# Side-chain changes in a minibinder against a bacterial PEBP family protein

Target, a bacterial PEBP family protein: MSPKGKPRSEGRLGQQNTLTLTSSAFENNGMIPRRYTCEGENISPPLEISNIPSEAQSLALIVHDGDAPVPGGWTHWLLFNIDSMSAGQISENSIPRGAVEGQTSFGVSGYGGPCPPSGTHHYEFKLYALDSELALDEKAKKADLEHAMEGHVVGITNLIGLYSKQN

Starting binder: QMELNGDRRERLEKRAQTLKDFLQMFDDMMPLIERRAPVSKEAMELYNESLREYKAIMAILNQ

Predicted complex (target, then binder):
């Protein structure tokens, strides 16, 4: 008789995790085009999602600059309750229908593009596949989203974009 | 008036540069963000605290 009661969260992440996040606008560790930054139109880049685990109910995205000159970094975008059944392509300057935008480090919702004051910063687009929708609304901050995801993550991936001001 | 040695001056200069960089990032993003909504009270307090500290350090360094 197989033992029961093993924590499912460890088993979920220990399986094949092939969740993939890409952008047609930049390669992983590539430069984010000016269009998607404070020096351009300041709109969200296009995103492509593939290999979503079959048990996923929703997706969440955190865009964060850990290089920002403030403790804890700076959160540029929070997006959650993305329907896993319709999530393959997110067009630029848009969010999927039904998805919710949480509060960035400016305390407002919506994408704010890279705007490093100096040097080249790494902007992490971190994508989570979740086995439930989250009971959060547009007031959620990064910590609220991370707390709500605990025990629900069935896939994780990231995409790193770079930017330095081009003058 | 406090006496500055080279090590203390260097630490203050590094802290001032970090604050200056943060203030610059915030100043550059503010007009873009505020087209959609006012920046939160919490974010503005962080900005104002950073500005106050920056000014205090610069007063020390410029004595």

All structures and binding outcomes described here are computed, and none has been measured.

## 1. M29->A, I33->V, S50->H and I57->V

In simulations, this design binds more favorably than its parent, the best design so far (here the starting binder). In helix 1, A29 keeps methionine's contacts with target F106 and C115 but gives up G112, while V33 still meets target F106 and V108. In helix 2, H50 grazes target V70, and position 57 stays clear of the target. Smaller side chains may let helix 1 sit more comfortably, although no single change can be credited. This design becomes the parent.

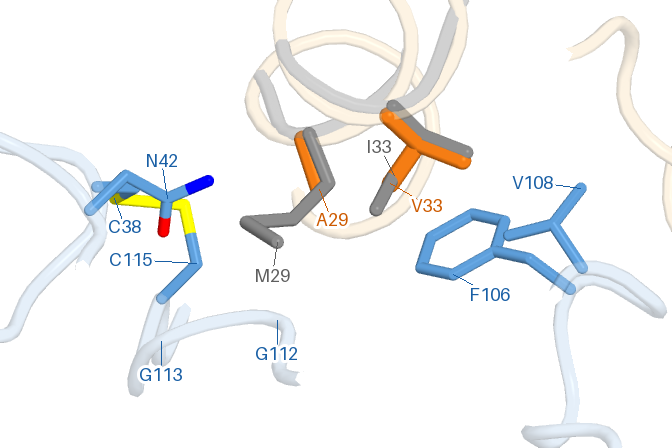
M29->A and I33->V near target F106, V108 and C115, with old side chains gray, new ones orange and target residues blue. Here and below, any dashes link polar atoms that lie close in one sampled model; the text counts only contacts that most of the models share.

## 2. A29->Y and R36->K

Set against the parent, this design is predicted to be a much weaker binder. Y29 adds hydrogen bonds to target H76 and the backbone of G112 and G113. However, K36 loses arginine's hydrogen bond to the target Y111 backbone, and binder F26 and V39 lose contact with target W74 and F106, respectively. The large ring may gain its contacts by displacing the rest of the binder. Neither change is kept.

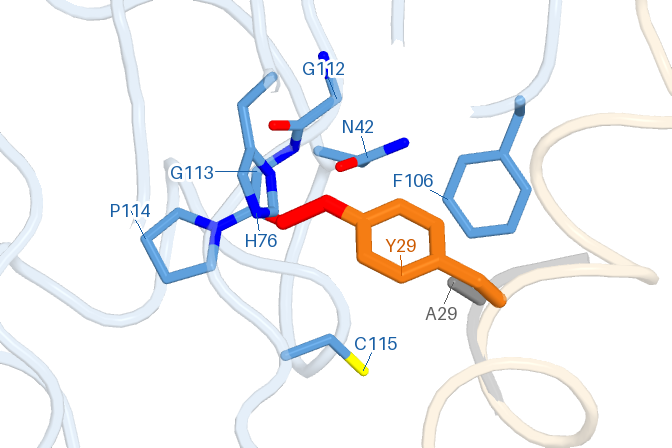
A29->Y near target H76, F106, G112 and G113.

## 3. M25->F, A29->I, R36->L and V39->Y

Following these changes, the target is expected to be bound far worse, and no reliable binding arrangement emerges. In the parent, M25 lies against target W74 and P117, and A29 and loop residue V39 both touch target F106. Enlarging all three may crowd the interface, while leucine cannot supply the side-chain hydrogen bond of R36. The parent stands.

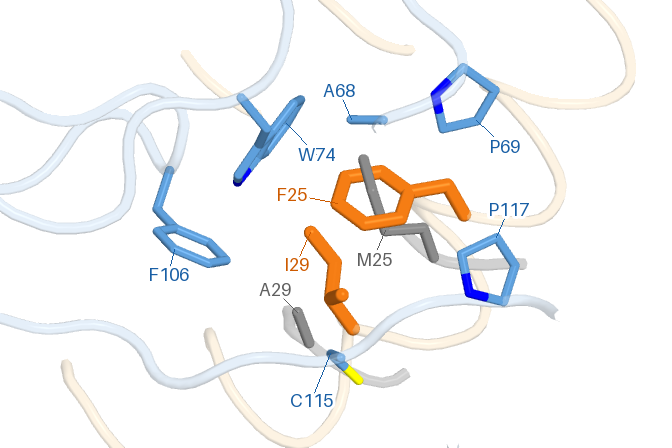
M25->F and A29->I near target W74, F106, C115 and P117.

## 4. E13->K and L32->R

On this prediction, the pair makes binding much weaker. Position 13 in helix 1 has no steady target contact in either form. R32 keeps leucine's contacts with target C38 and N42 and adds a hydrogen bond to the C38 backbone, so the contacts do not explain the loss. Partly burying a charge could be costly, but the charge reversal at 13 may also contribute. Both changes are dropped.

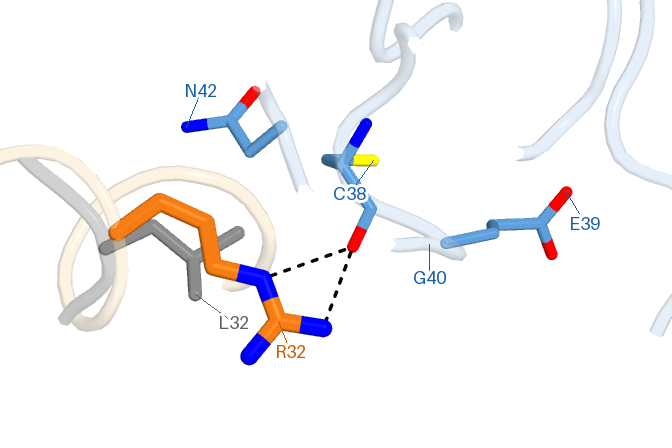
L32->R near target C38, E39 and N42.

## 5. D21->W, M25->V, R36->H and P38->F

Modelled binding deteriorates sharply versus the parent. W21 extends aspartate's contacts with target P69 and P117 to A68, V70, W74 and H121. V25 additionally reaches target F106, binder D28 gains target C115, and loop residue F38 only brushes the surface. Meanwhile, H36 trades the hydrogen bond to target Y111 for contact with V108, binder T18 leaves target P69, and binder V33 leaves target F106 and V108. Helix 1 appears to shift, and the design is discarded.

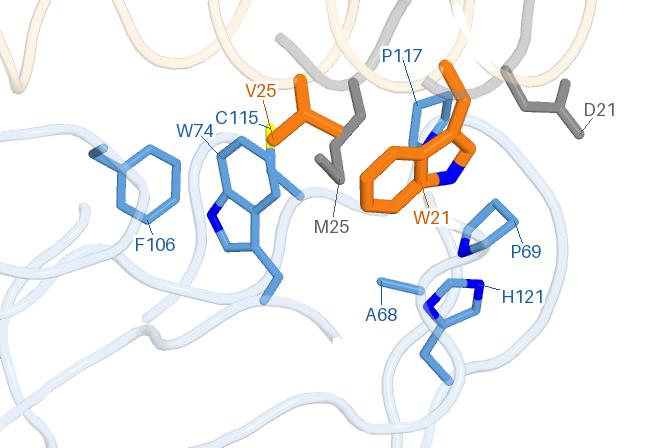
D21->W and M25->V near target P69, W74, P117 and H121.

## 6. E49->D

Following E49->D, the computed complex is about as stable as the parent's. This helix 2 position has no steady target contact before or after, and the shorter side chain keeps its negative charge. The parent retains E49.

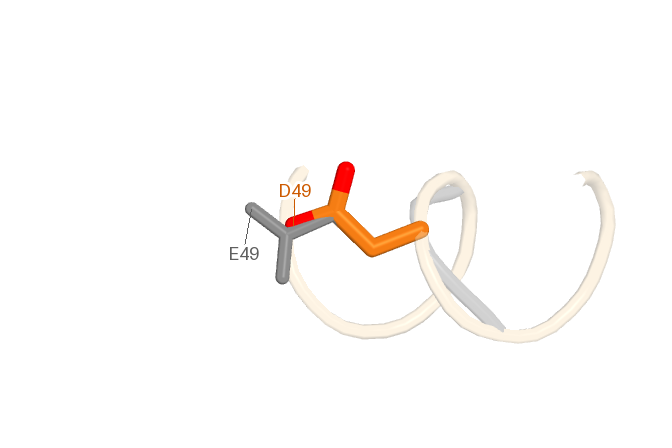
E49->D, with no target residue close enough to be drawn.

## 7. R36->M

In simulations, the R36->M design binds far less favorably than the parent. Methionine rests against target G110 but cannot replace the hydrogen bond to the Y111 backbone, and binder V39 also loses target F106. This isolated change suggests that arginine's guanidinium group, a good donor to backbone carbonyls, secures the end of helix 1 and the following loop. R36 stays.

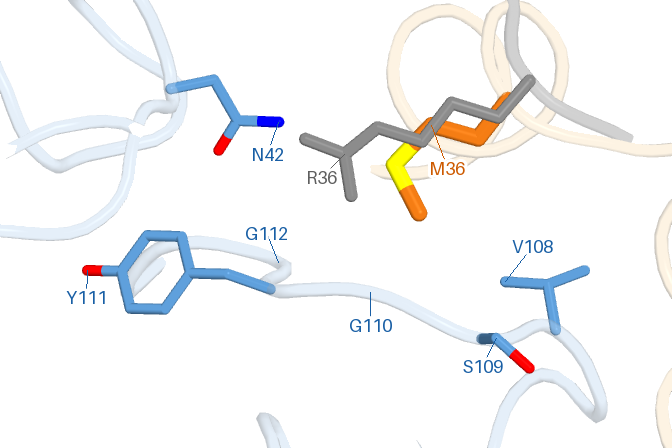
R36->M near target S109, G110 and Y111.

## 8. D21->P and A43->M

This design is predicted to be a much weaker binder than the parent, with no dependable placement on the target. Proline lacks a backbone amide hydrogen and may distort helix 1 where D21 meets target P69 and P117. In helix 2, methionine may be too large for the spot A43 occupies against target F106. Neither is retained.

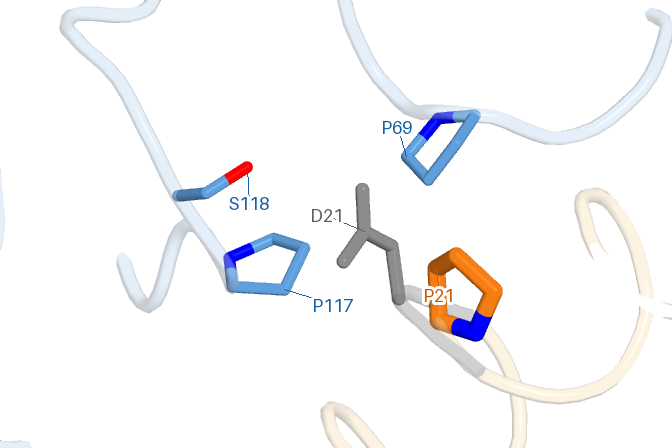
D21->P near target P69, P117 and S118.

## 9. M30->Q

Following M30->Q, the target is expected to be bound better than by the parent. Neither side chain touches the target steadily, so the contacts leave the gain unexplained. A polar, helix-compatible residue may simply suit this part of helix 1. The design becomes the parent.

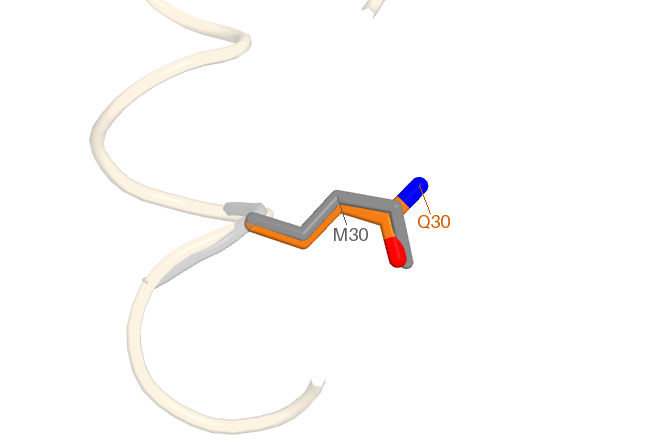
M30->Q, with no target residue near enough to appear.

## 10. D21->Y and F22->L

On this prediction, binding becomes much weaker, and the complex cannot be modelled with confidence. Tyrosine puts a bulky ring where D21 meets target P69 and P117, while leucine removes the aromatic ring that F22 lays against target V70 and W74. Either could disturb helix 1, and both are rejected.

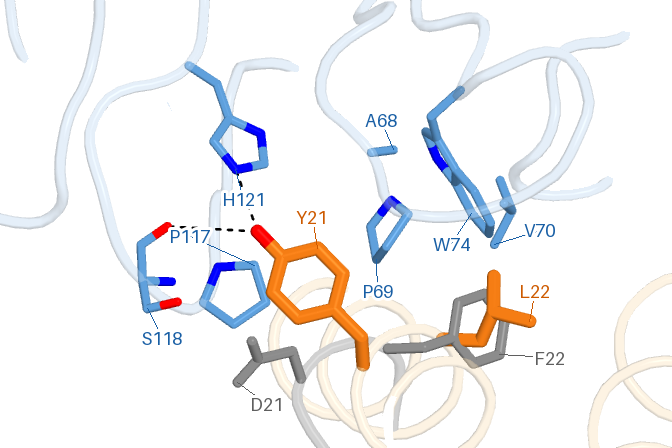
D21->Y and F22->L near target P69, V70, W74 and P117.

## 11. D21->V and F26->Y

Predicted binding falls far below the parent's, leaving the binder's position uncertain. Valine removes the charge at 21 and is less suited to a helix. F26 lies against target W74 and F106, where an added hydroxyl might be buried without a partner. The parent is unchanged.

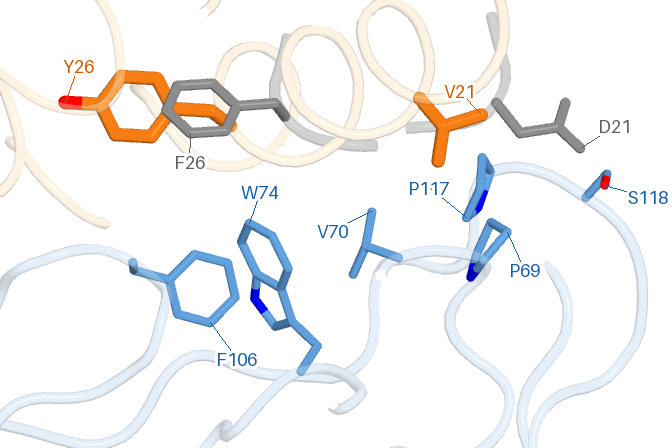
D21->V and F26->Y near target P69, W74, F106 and P117.

## 12. D7->E, T18->I, D21->E and P31->E

Following these helix 1 changes, the computed complex is far less stable and has no well-defined geometry. In the parent, D7 and P31 lack steady target contacts, while T18 and D21 both touch target P69. Larger side chains may fit poorly there, although replacing P31 could also reshape the helix. None is carried forward.

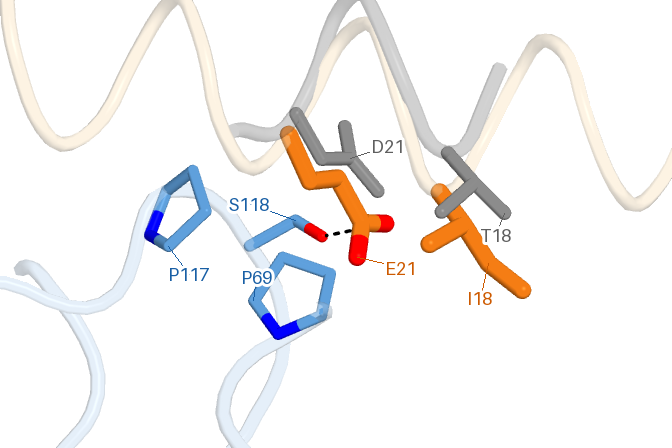
D21->E and T18->I near target P69, P117 and S118.

## 13. F22->V and S40->V

In simulations, this design binds far less favorably and finds no convincing position. Valine probably cannot cover target V70 and W74 as F22 does. Loop residue S40 touches target G107 and forms a backbone-to-backbone hydrogen bond with F106, a close approach that a branched side chain could hinder. The parent is kept.

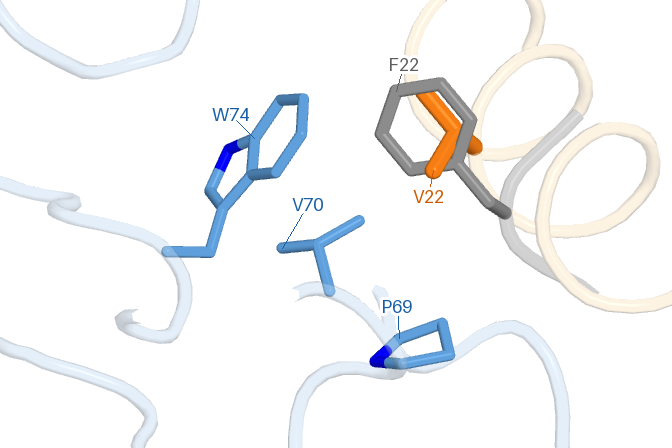
F22->V near target P69, V70 and W74.

## 14. R11->E and R35->K

Set against the parent, this design is a stronger binder in the prediction. Neither helix 1 position has a steady target contact before or after. R11->E makes the binder more negative and R35->K conserves charge, so long-range electrostatics or helix stability might be involved, but the contacts offer no explanation. This design becomes the parent.

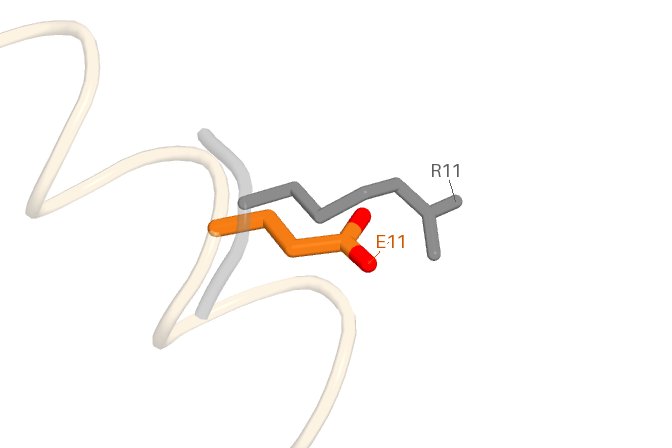
R11->E, with no target residue within drawing range.

## 15. M25->Q, D28->G, R36->D and L46->A

Following these changes, the target is expected to be bound far worse, with no trustworthy model of the complex. Q25 and A46 reduce the nonpolar surface available to target W74, and G28 cannot form the salt bridge from D28 to target K165. In this parent, R36 hydrogen-bonds to the backbone of target S109, G110 and Y111, a donor role that aspartate cannot fill. All four changes are discarded.

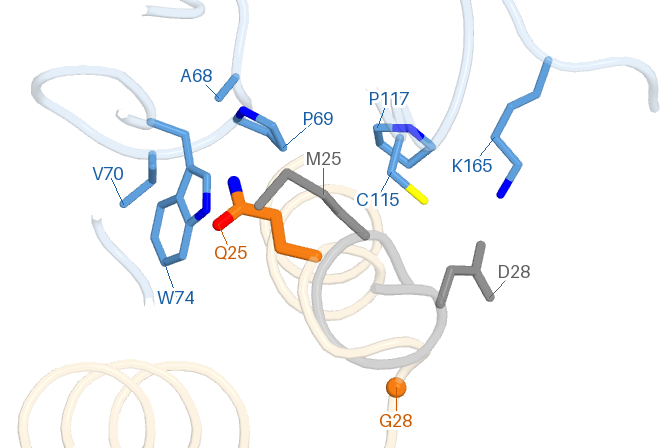
M25->Q and D28->G, laid onto the parent's pose, near target W74, P117 and K165.

## 16. D28->T, L32->I, R36->K and P38->Q

On this prediction, binding is much weaker, and the binder cannot be placed reliably. Threonine gives up the charge that pairs with target K165, and isoleucine alters the shape presented to target C38 and N42. Lysine remains positive but lacks arginine's spread of hydrogen-bond donors, while Q38 may loosen a loop position that only skims target V108. The parent remains.

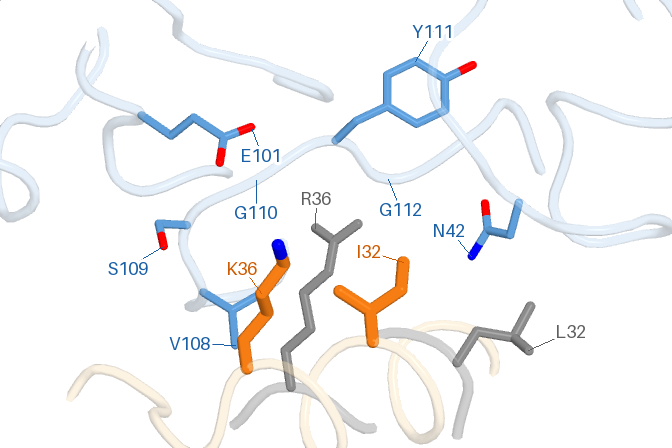
R36->K and L32->I near target N42, S109, G110 and Y111.

## 17. A29->I

Modelled binding deteriorates greatly versus the parent. I29 keeps alanine's contacts with target F106 and C115 and adds G112, matching the contacts of the original methionine. Together with designs 1 to 3, this isolated change suggests a tight space where bulk is costly, perhaps especially when it branches close to the backbone. A29 is retained.

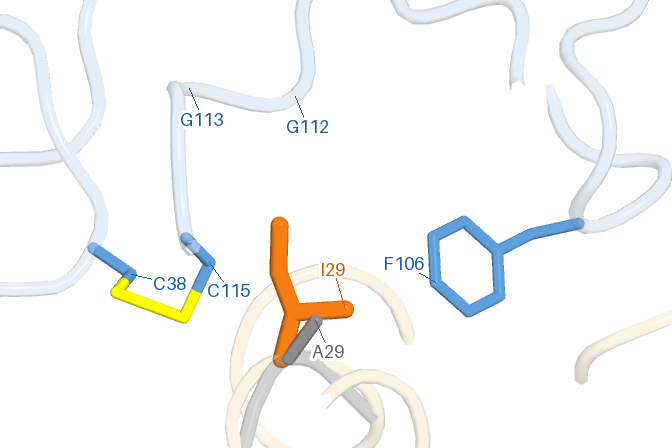
A29->I near target F106, G112 and C115.

## The best design and what the predictions favor

Design 14 is the best overall and is predicted to bind far better than the starting binder, in a confidently modelled complex. It carries R11->E, M29->A, M30->Q, I33->V, R35->K, S50->H and I57->V.

Final binder: QMELNGDRREELEKRAQTLKDFLQMFDDAQPLVEKRAPVSKEAMELYNEHLREYKAVMAILNQ

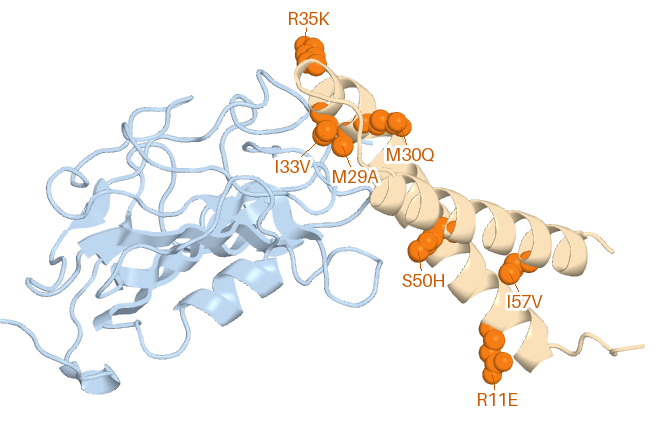
The final complex, with the target pale blue, the binder pale orange and side chains that differ from the start as orange spheres.

The predictions favor a closely fitted nonpolar face over target W74 and F106. Binder F22, M25, F26 and L46 cover W74, while F26, A29, V33, V39 and A43 surround F106. This face pairs aromatic rings at 22 and 26 with small side chains at 29 and 43, and L32 extends it to target C38 and N42.

Around it, the predictions favor arginine at binder position 36 for the backbone of target S109 to Y111, aspartate at 28 for target K165, and S40 against the target F106 backbone. Binder D21 lies against target P69 and P117 and, in the final model, hydrogen-bonds to S118. Every design replacing it fares much worse, though always alongside other changes.

The clearest things to avoid are replacing R36 and adding bulk at 29, each supported by an isolated change; the other interface preferences rest on combined changes and modelled contacts. Extra contacts alone do not ensure better predicted binding, and positions outside the interface, such as binder residue 30, are also worth varying.